# Side-chain substitutions in a nanobody against a DUF3828 protein

The target was a DUF3828 domain-containing protein.

Target sequence: MKKFILPVILLSFVTSCNSNNSSSSSTENKVENEVKDSVKPSDVNYNVALDFMNNYVDYIMDTIGKINQDEYNKQNELLTQSFKDRYKFVQDSAYKVEPEVGLDFDPIVDGQDFPDKGFKIKSIDKATGLVTLQGIDWQDFEVILKVVNENNKSLVNGSGIINIPTDKQAKR

Starting nanobody sequence: QLQLVESGGGLVQAGGSMRLSCAASGSTYTDAMGWHRQAPGKQRELVAAIIKDRTNYDDSVKGRFTISRDNTKNTVYLQMNSLKVEDTAVYYCARWDILGPQKVYWGQGTQVTVSS

Every structure and binding outcome here was computed, not measured.

## Design 1: K52G

The binder's Lys52, in CDR2 (numbering is sequential along each chain), was replaced by glycine. The lysine had formed a salt bridge with target Asp113 and rested against Met61, Phe114 and Asp116.

Predicted binding strength was far lower than for the starting nanobody, which remained the baseline, the design to beat. The variant could not be placed reliably on the target. Glycine has no side chain, so it probably gave up both the charge pairing and the packing.

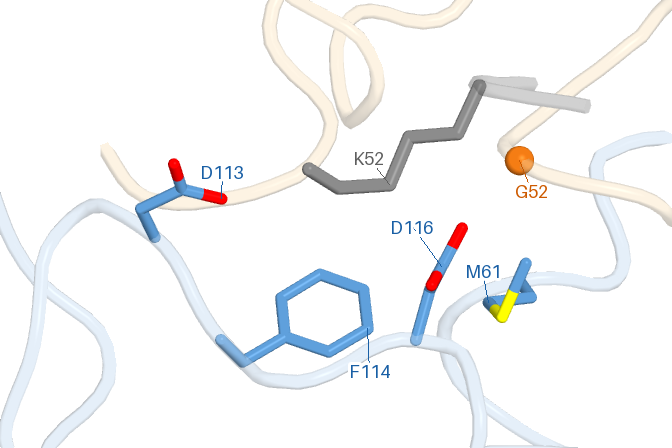
K52G beside target Met61, Asp113, Phe114 and Asp116, with the old side chain in gray, the new residue in orange and the target's residues in blue. Only one of the repeated predictions is pictured each time, with dashes for its possible hydrogen bonds; some don't hold up in repeat predictions, and the text doesn't count them.

## Design 2: I51L/K52G

This design combined the same glycine with leucine in place of binder Ile51, which had lain against target Met61 and Thr63.

The modelling pointed to a large loss in affinity, and no dependable binding arrangement emerged. Since K52G alone had been very costly, the result said little about the leucine.

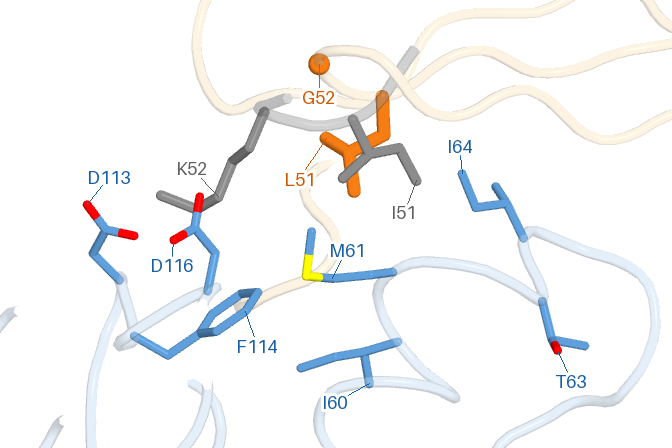
I51L/K52G with nearby target residues, including Met61, Thr63, Asp113 and Phe114.

## Design 3: L99K

In the binder's CDR3, Leu99 became lysine. The leucine had touched target Asp106, Gln112, Asp113 and Phe114.

As a result of L99K, predicted affinity fell, and the binder's position became uncertain. Nearby aspartates might seem to invite a positive charge, but this site probably depended on nonpolar packing. Burying a charged amine is expensive unless a partner is well placed.

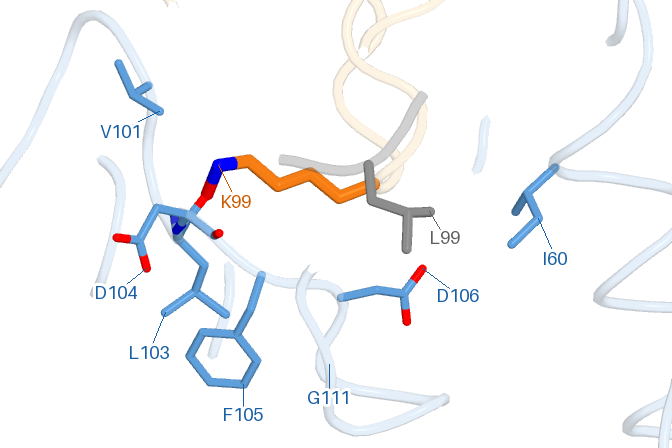
L99K with target residues including Ile60, Asp104, Phe105 and Asp106.

## Design 4: R54Y

Tyrosine replaced the binder's Arg54, a CDR2 residue that had made a salt bridge with target Asp58 and leaned on Met61.

The variant was predicted to perform worse than the baseline. It docked differently, with Tyr54 meeting target Phe105, Asp110, Gly111, Gln112 and Arg172 and hydrogen bonding to Asp110 and Gly111. The arginine's salt bridge may have helped hold the original orientation, and the new contacts apparently did not compensate.

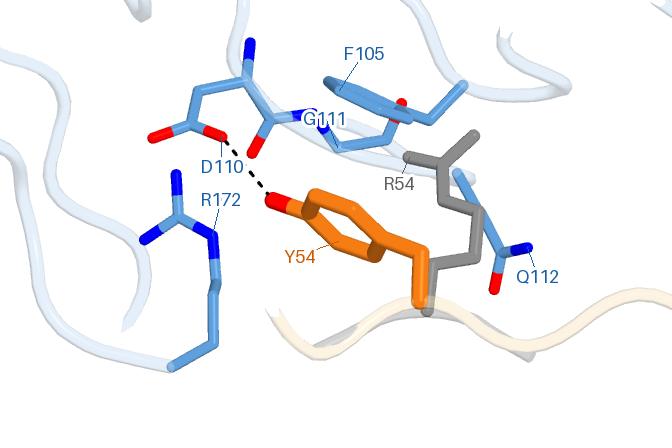
R54Y near target Phe105, Asp110, Gly111, Gln112 and Arg172, with the earlier binder laid onto the variant's pose.

## Design 5: K52G/I98P

Glycine at binder position 52 was paired with proline at 98, in CDR3. Lys52 had bridged to target Asp113, and both it and Ile98 had touched Phe114.

The computed outcome, relative to the baseline, was a large loss. No well-defined complex formed in the model. The missing lysine was probably explanation enough, so the proline could not be judged.

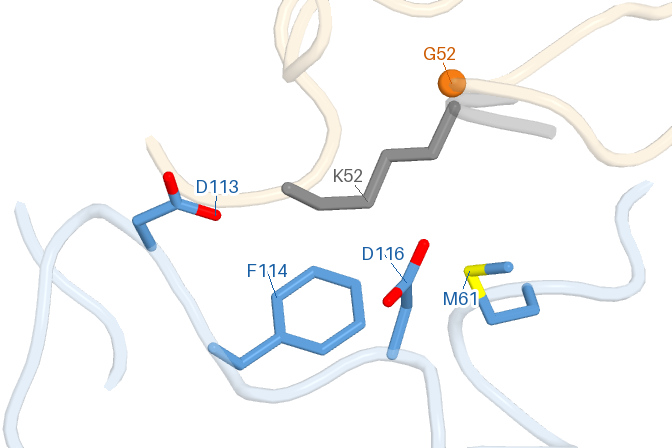
K52G near target Met61, Asp113, Phe114 and Asp116, with the variant laid onto the earlier design's pose.

## Design 6: K52Y

Here tyrosine replaced binder Lys52, the partner of target Asp113 and neighbor of Met61, Phe114 and Asp116.

Introducing K52Y gave much looser predicted binding, again without a trustworthy placement. A large aromatic side chain fared poorly, as glycine had, which suggested that the position needed a positive charge on a flexible chain.

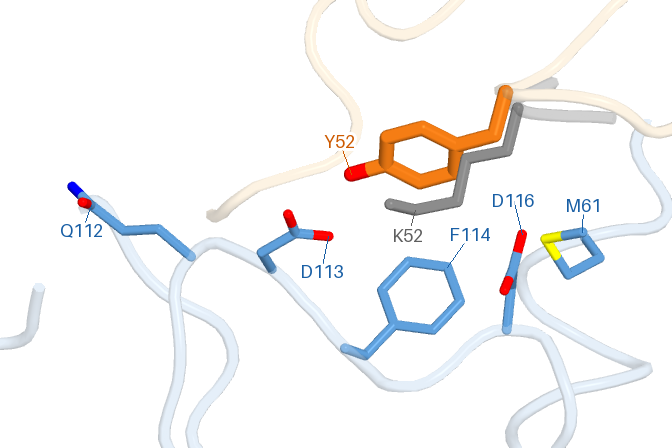
K52Y near target Met61, Asp113, Phe114 and Asp116, with the variant laid onto the earlier design's pose.

## Design 7: I51T/I98L

Binder Ile51, which had touched target Met61 and Thr63, became threonine, while Ile98, beside target Phe114, became leucine.

Modelled binding strength was lower than for the baseline, and the geometry of the complex was unresolved. Threonine brings a polar hydroxyl and leucine branches at a different carbon. Either could have disturbed the packing, but their effects were not separated.

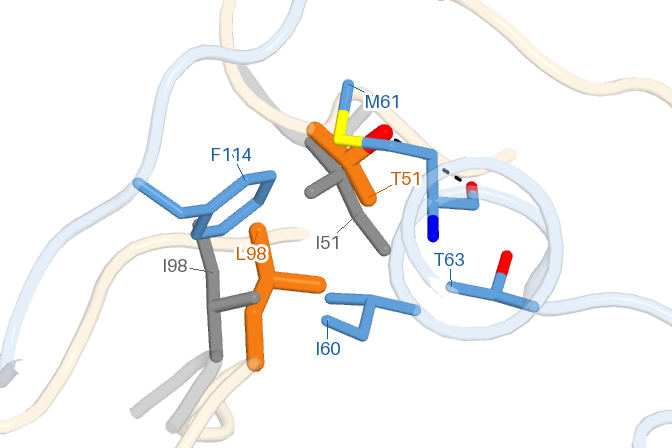
I51T/I98L with target Ile60, Met61, Thr63 and Phe114.

## Design 8: D97N

Asparagine replaced the binder's Asp97, a CDR3 residue with no consistent target contact.

The prediction read as a large gain in affinity, and D97N was carried forward in the new baseline. Asn97 made no consistent contact either, and binder Leu46, Leu99 and Pro101 each lost some packing, so the contacts did not explain the gain. One plausible reason was electrostatic: asparagine keeps roughly the same shape while removing a negative charge near an aspartate-rich target surface.

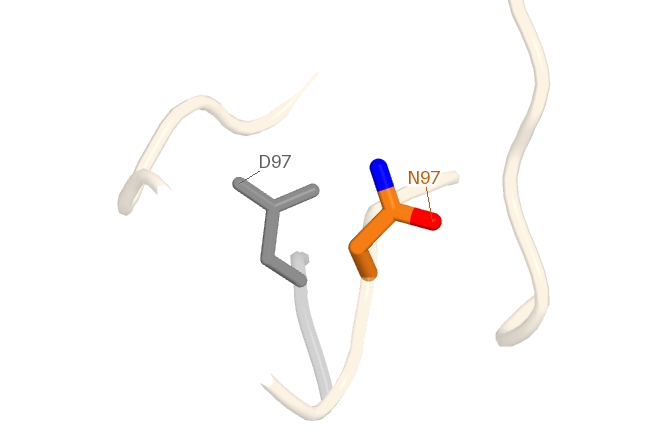
D97N, with no target residue close enough to be drawn.

## Design 9: N56M/Y57D

In CDR2, binder Asn56 became methionine and Tyr57 became aspartate. Asn56 had hydrogen bonded to the backbone of target Met61 and Thr63 and rested on Ile64, which Tyr57 only grazed.

With these substitutions, predicted affinity dropped sharply. Met56 lay against target Met61, Asp62 and Ile64 without the hydrogen bonds, and Asp57 still only grazed Ile64. The lost bonds, the added negative charge or both may have been responsible.

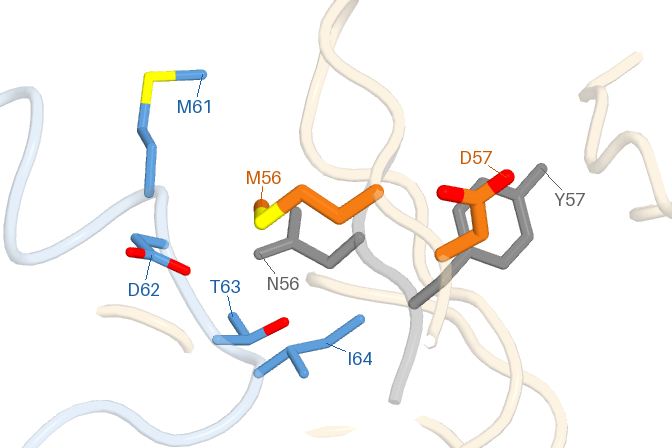
N56M/Y57D with target Met61, Asp62, Thr63 and Ile64.

## Design 10: Y29F

Phenylalanine replaced the binder's Tyr29, in CDR1, which had brushed target Asp113.

In the model, this variant performed worse than the baseline. Phe29 had no lasting target contact, although binder Leu99 regained its packing against Asp113. The two side chains differ only by a hydroxyl, so a weak polar interaction with the aspartate may have been lost.

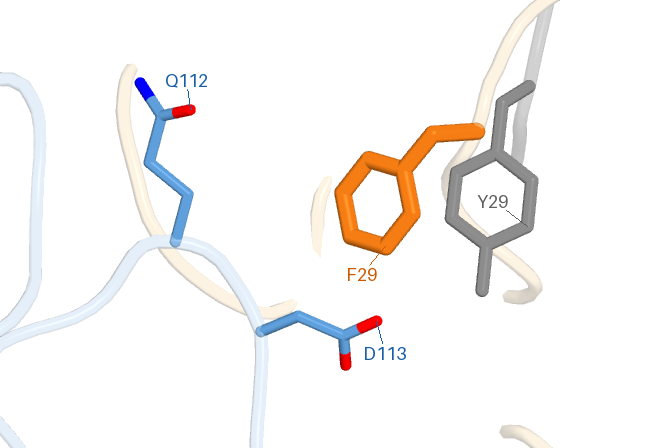
Y29F with target Gln112 and Asp113.

## Design 11: I98F

Binder Ile98, which had sat against target Phe114, became phenylalanine.

Compared with the baseline, the predicted outcome was a large loss. Phe98 still touched Phe114, but other contacts shifted: binder Asn56 lost its hydrogen bond to the backbone of target Met61, and binder Leu99 lost contact with target Ile60. Despite some new contacts elsewhere, the larger ring probably pushed the interface out of its close fit.

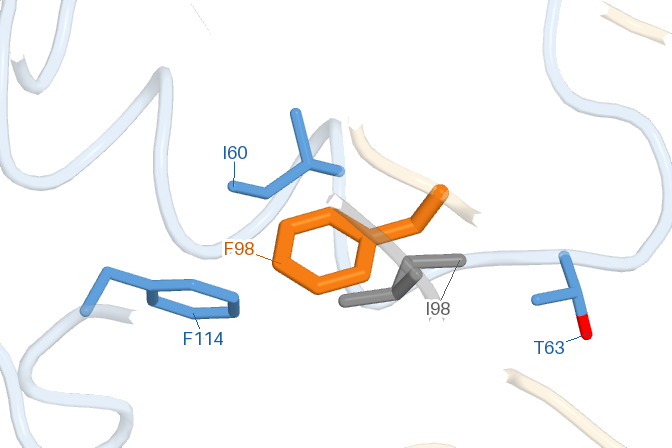
I98F with target Ile60, Thr63 and Phe114.

## Design 12: Y29K/D58V

The binder's Tyr29 became lysine and its own Asp58 became valine. They had made only glancing contact with target Asp113 and Ile64, respectively.

Introducing the pair loosened predicted binding. Lys29 found no stable partner, Val58 stayed at the edge of Ile64, and binder Asn56 lost its bond to the backbone of target Thr63. Removing the tyrosine may have contributed, as in Y29F. Simply making the binder more positive was evidently not enough.

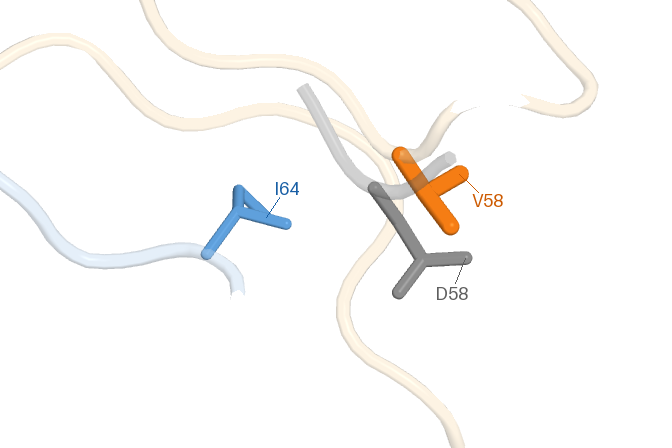
The binder's D58V with target Ile64.

## Design 13: I51L

Leucine replaced binder Ile51, this time alone. The isoleucine had rested on target Met61 and Thr63.

Computed binding strength was far below that of the baseline. Leu51 kept both contacts and also reached target Ile60, but binder Ile98 no longer packed against target Phe114. Moving the side chain's branch outward may have crowded this patch, even with no change in volume.

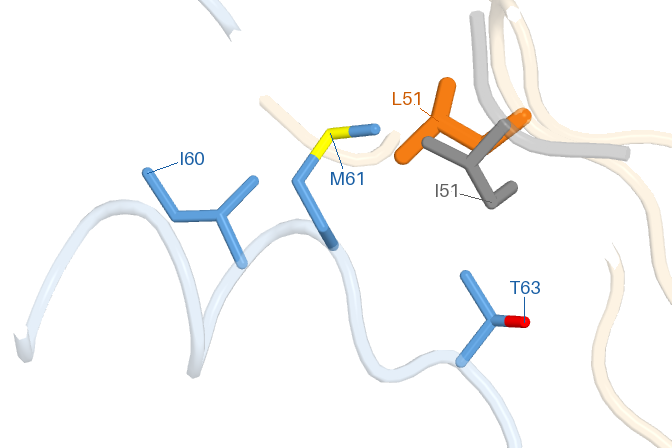
I51L with target Ile60, Met61 and Thr63.

## Design 14: G100L

In CDR3, binder Gly100 became leucine. The glycine had only skimmed target Asp104, Phe105 and Gln112.

The modelling indicated a gain in affinity, and G100L joined D97N in the baseline. Leu100 packed against Asp104 and Phe105. Binder Asn97 also gained a hydrogen bond to the backbone of target Gln112, while binder Tyr29 and Leu99 settled against target Asp113. The leucine probably filled unused space beside the aromatic residue and may have steadied the loop.

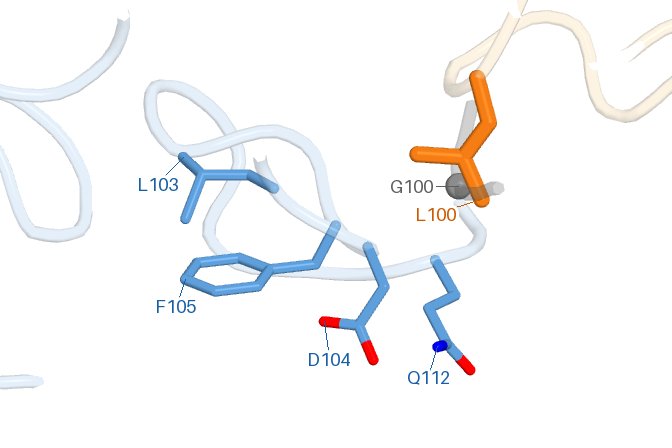
G100L with target Leu103, Asp104, Phe105 and Gln112.

## Design 15: I51V/I98P

Binder Ile51 became valine and Ile98 became proline. The first had touched target Met61 and Thr63, the second Ile60 and Phe114.

As a result, predicted affinity rose, and both substitutions entered the baseline. The new residues kept those contacts, and binder Leu99 now also reached target Val109. Valine retains isoleucine's branch next to the backbone in a smaller side chain, while proline restricts loop motion. A closer fit or a stiffer CDR3 could have helped, but neither substitution could be credited alone.

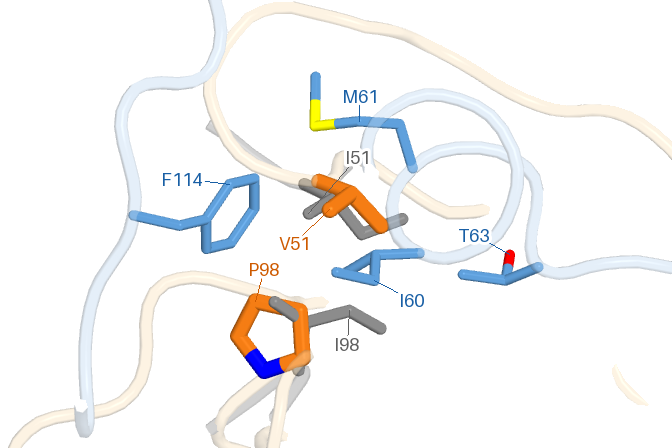
I51V/I98P with target Ile60, Met61, Thr63 and Phe114.

## Design 16: L99K

Lysine again replaced binder Leu99, which by now sat among target Ile60, Asp106, Val109, Gln112, Asp113 and Phe114.

The variant was predicted to perform far worse than the baseline and had no reliable placement. With Ile60, Val109 and Phe114 around it, position 99 seemed to occupy a hydrophobic pocket poorly suited to a charge.

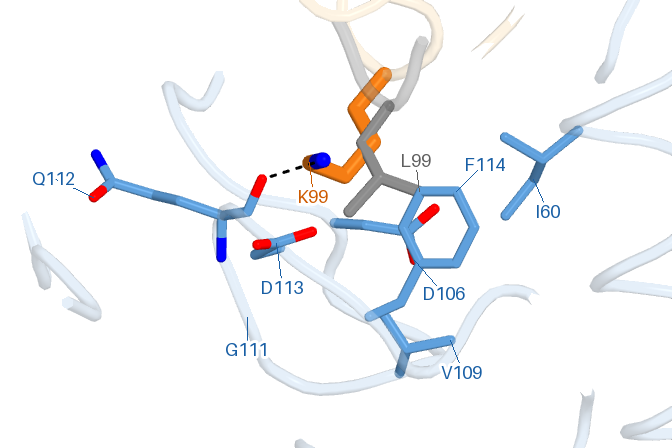
L99K with target residues including Ile60, Asp106, Val109 and Phe114.

## Design 17: K52R

Arginine replaced binder Lys52, which still paired with target Asp113 and touched Met61, Phe114 and Asp116.

The modelled outcome against the baseline was a loss. Arg52 kept those contacts, adding a salt bridge to Asp116 and a hydrogen bond to the Phe114 backbone. Among the shifts elsewhere, binder Asn56 lost its bond to the backbone of target Met61. The contacts did not clearly explain the result, though arginine's broader tip may have strained the fit of CDR2.

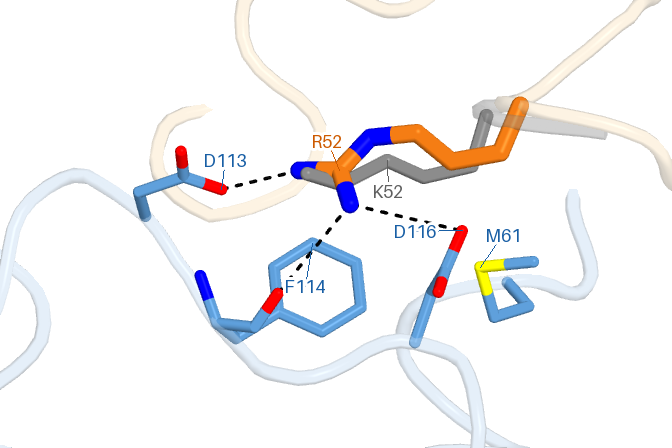
K52R with target Met61, Asp113, Phe114 and Asp116.

## Design 18: N97Y

Tyrosine replaced binder Asn97, which had hydrogen bonded to the backbone of target Gln112.

Introducing N97Y left predicted binding about steady, and the baseline was kept. Tyr97 made no consistent target contact, so the hydrogen bond appeared dispensable. This fitted the idea that what mattered at position 97 was the absence of aspartate's charge.

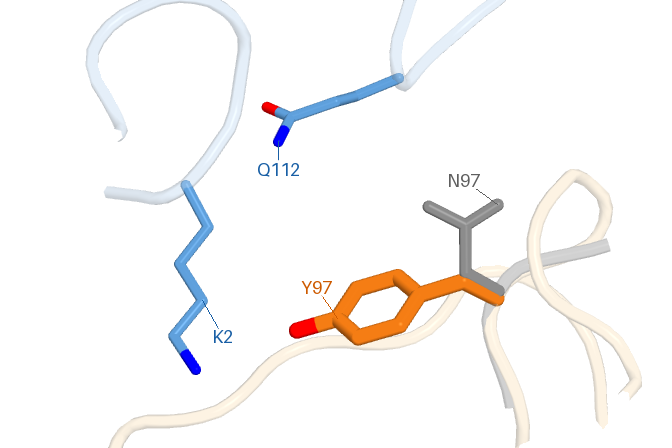
N97Y with target Lys2 and Gln112.

## The resulting nanobody and what the predictions favored

The best overall was Design 15, carrying I51V/D97N/I98P/G100L. It was predicted to bind far better than the starting nanobody, with a confidently modelled interface.

Final sequence: QLQLVESGGGLVQAGGSMRLSCAASGSTYTDAMGWHRQAPGKQRELVAAIVKDRTNYDDSVKGRFTISRDNTKNTVYLQMNSLKVEDTAVYYCARWNPLLPQKVYWGQGTQVTVSS

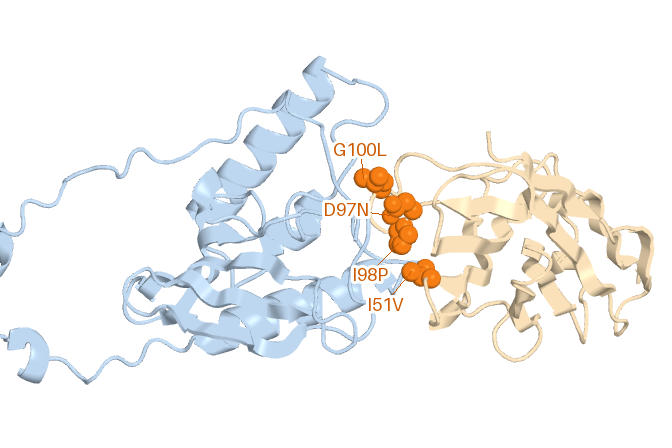
The whole final complex, with the target in pale blue, the binder in pale orange and the side chains that differ from the start as orange spheres.

The predictions favored a binder that met this acidic surface with precisely placed positive charges. In CDR2, that meant Lys52 against target Asp113, where even arginine fell short, and Arg54 against target Asp58 and Asp62. Polar support came from binder Asn56, bonded to the backbone of target Met61 and Thr63, and from binder Tyr29, bonded to target Asp113. Position 97 did best uncharged.

They also favored nonpolar side chains of particular shapes: binder Leu99 among target Ile60, Val109 and Phe114, binder Leu100 against target Phe105, and the compact pair of Val51 and Pro98. The changes to avoid, by these predictions, were replacing Lys52 or Arg54, removing the Tyr29 hydroxyl, and placing aspartate at 97, lysine at 99, leucine at 51 or phenylalanine at 98.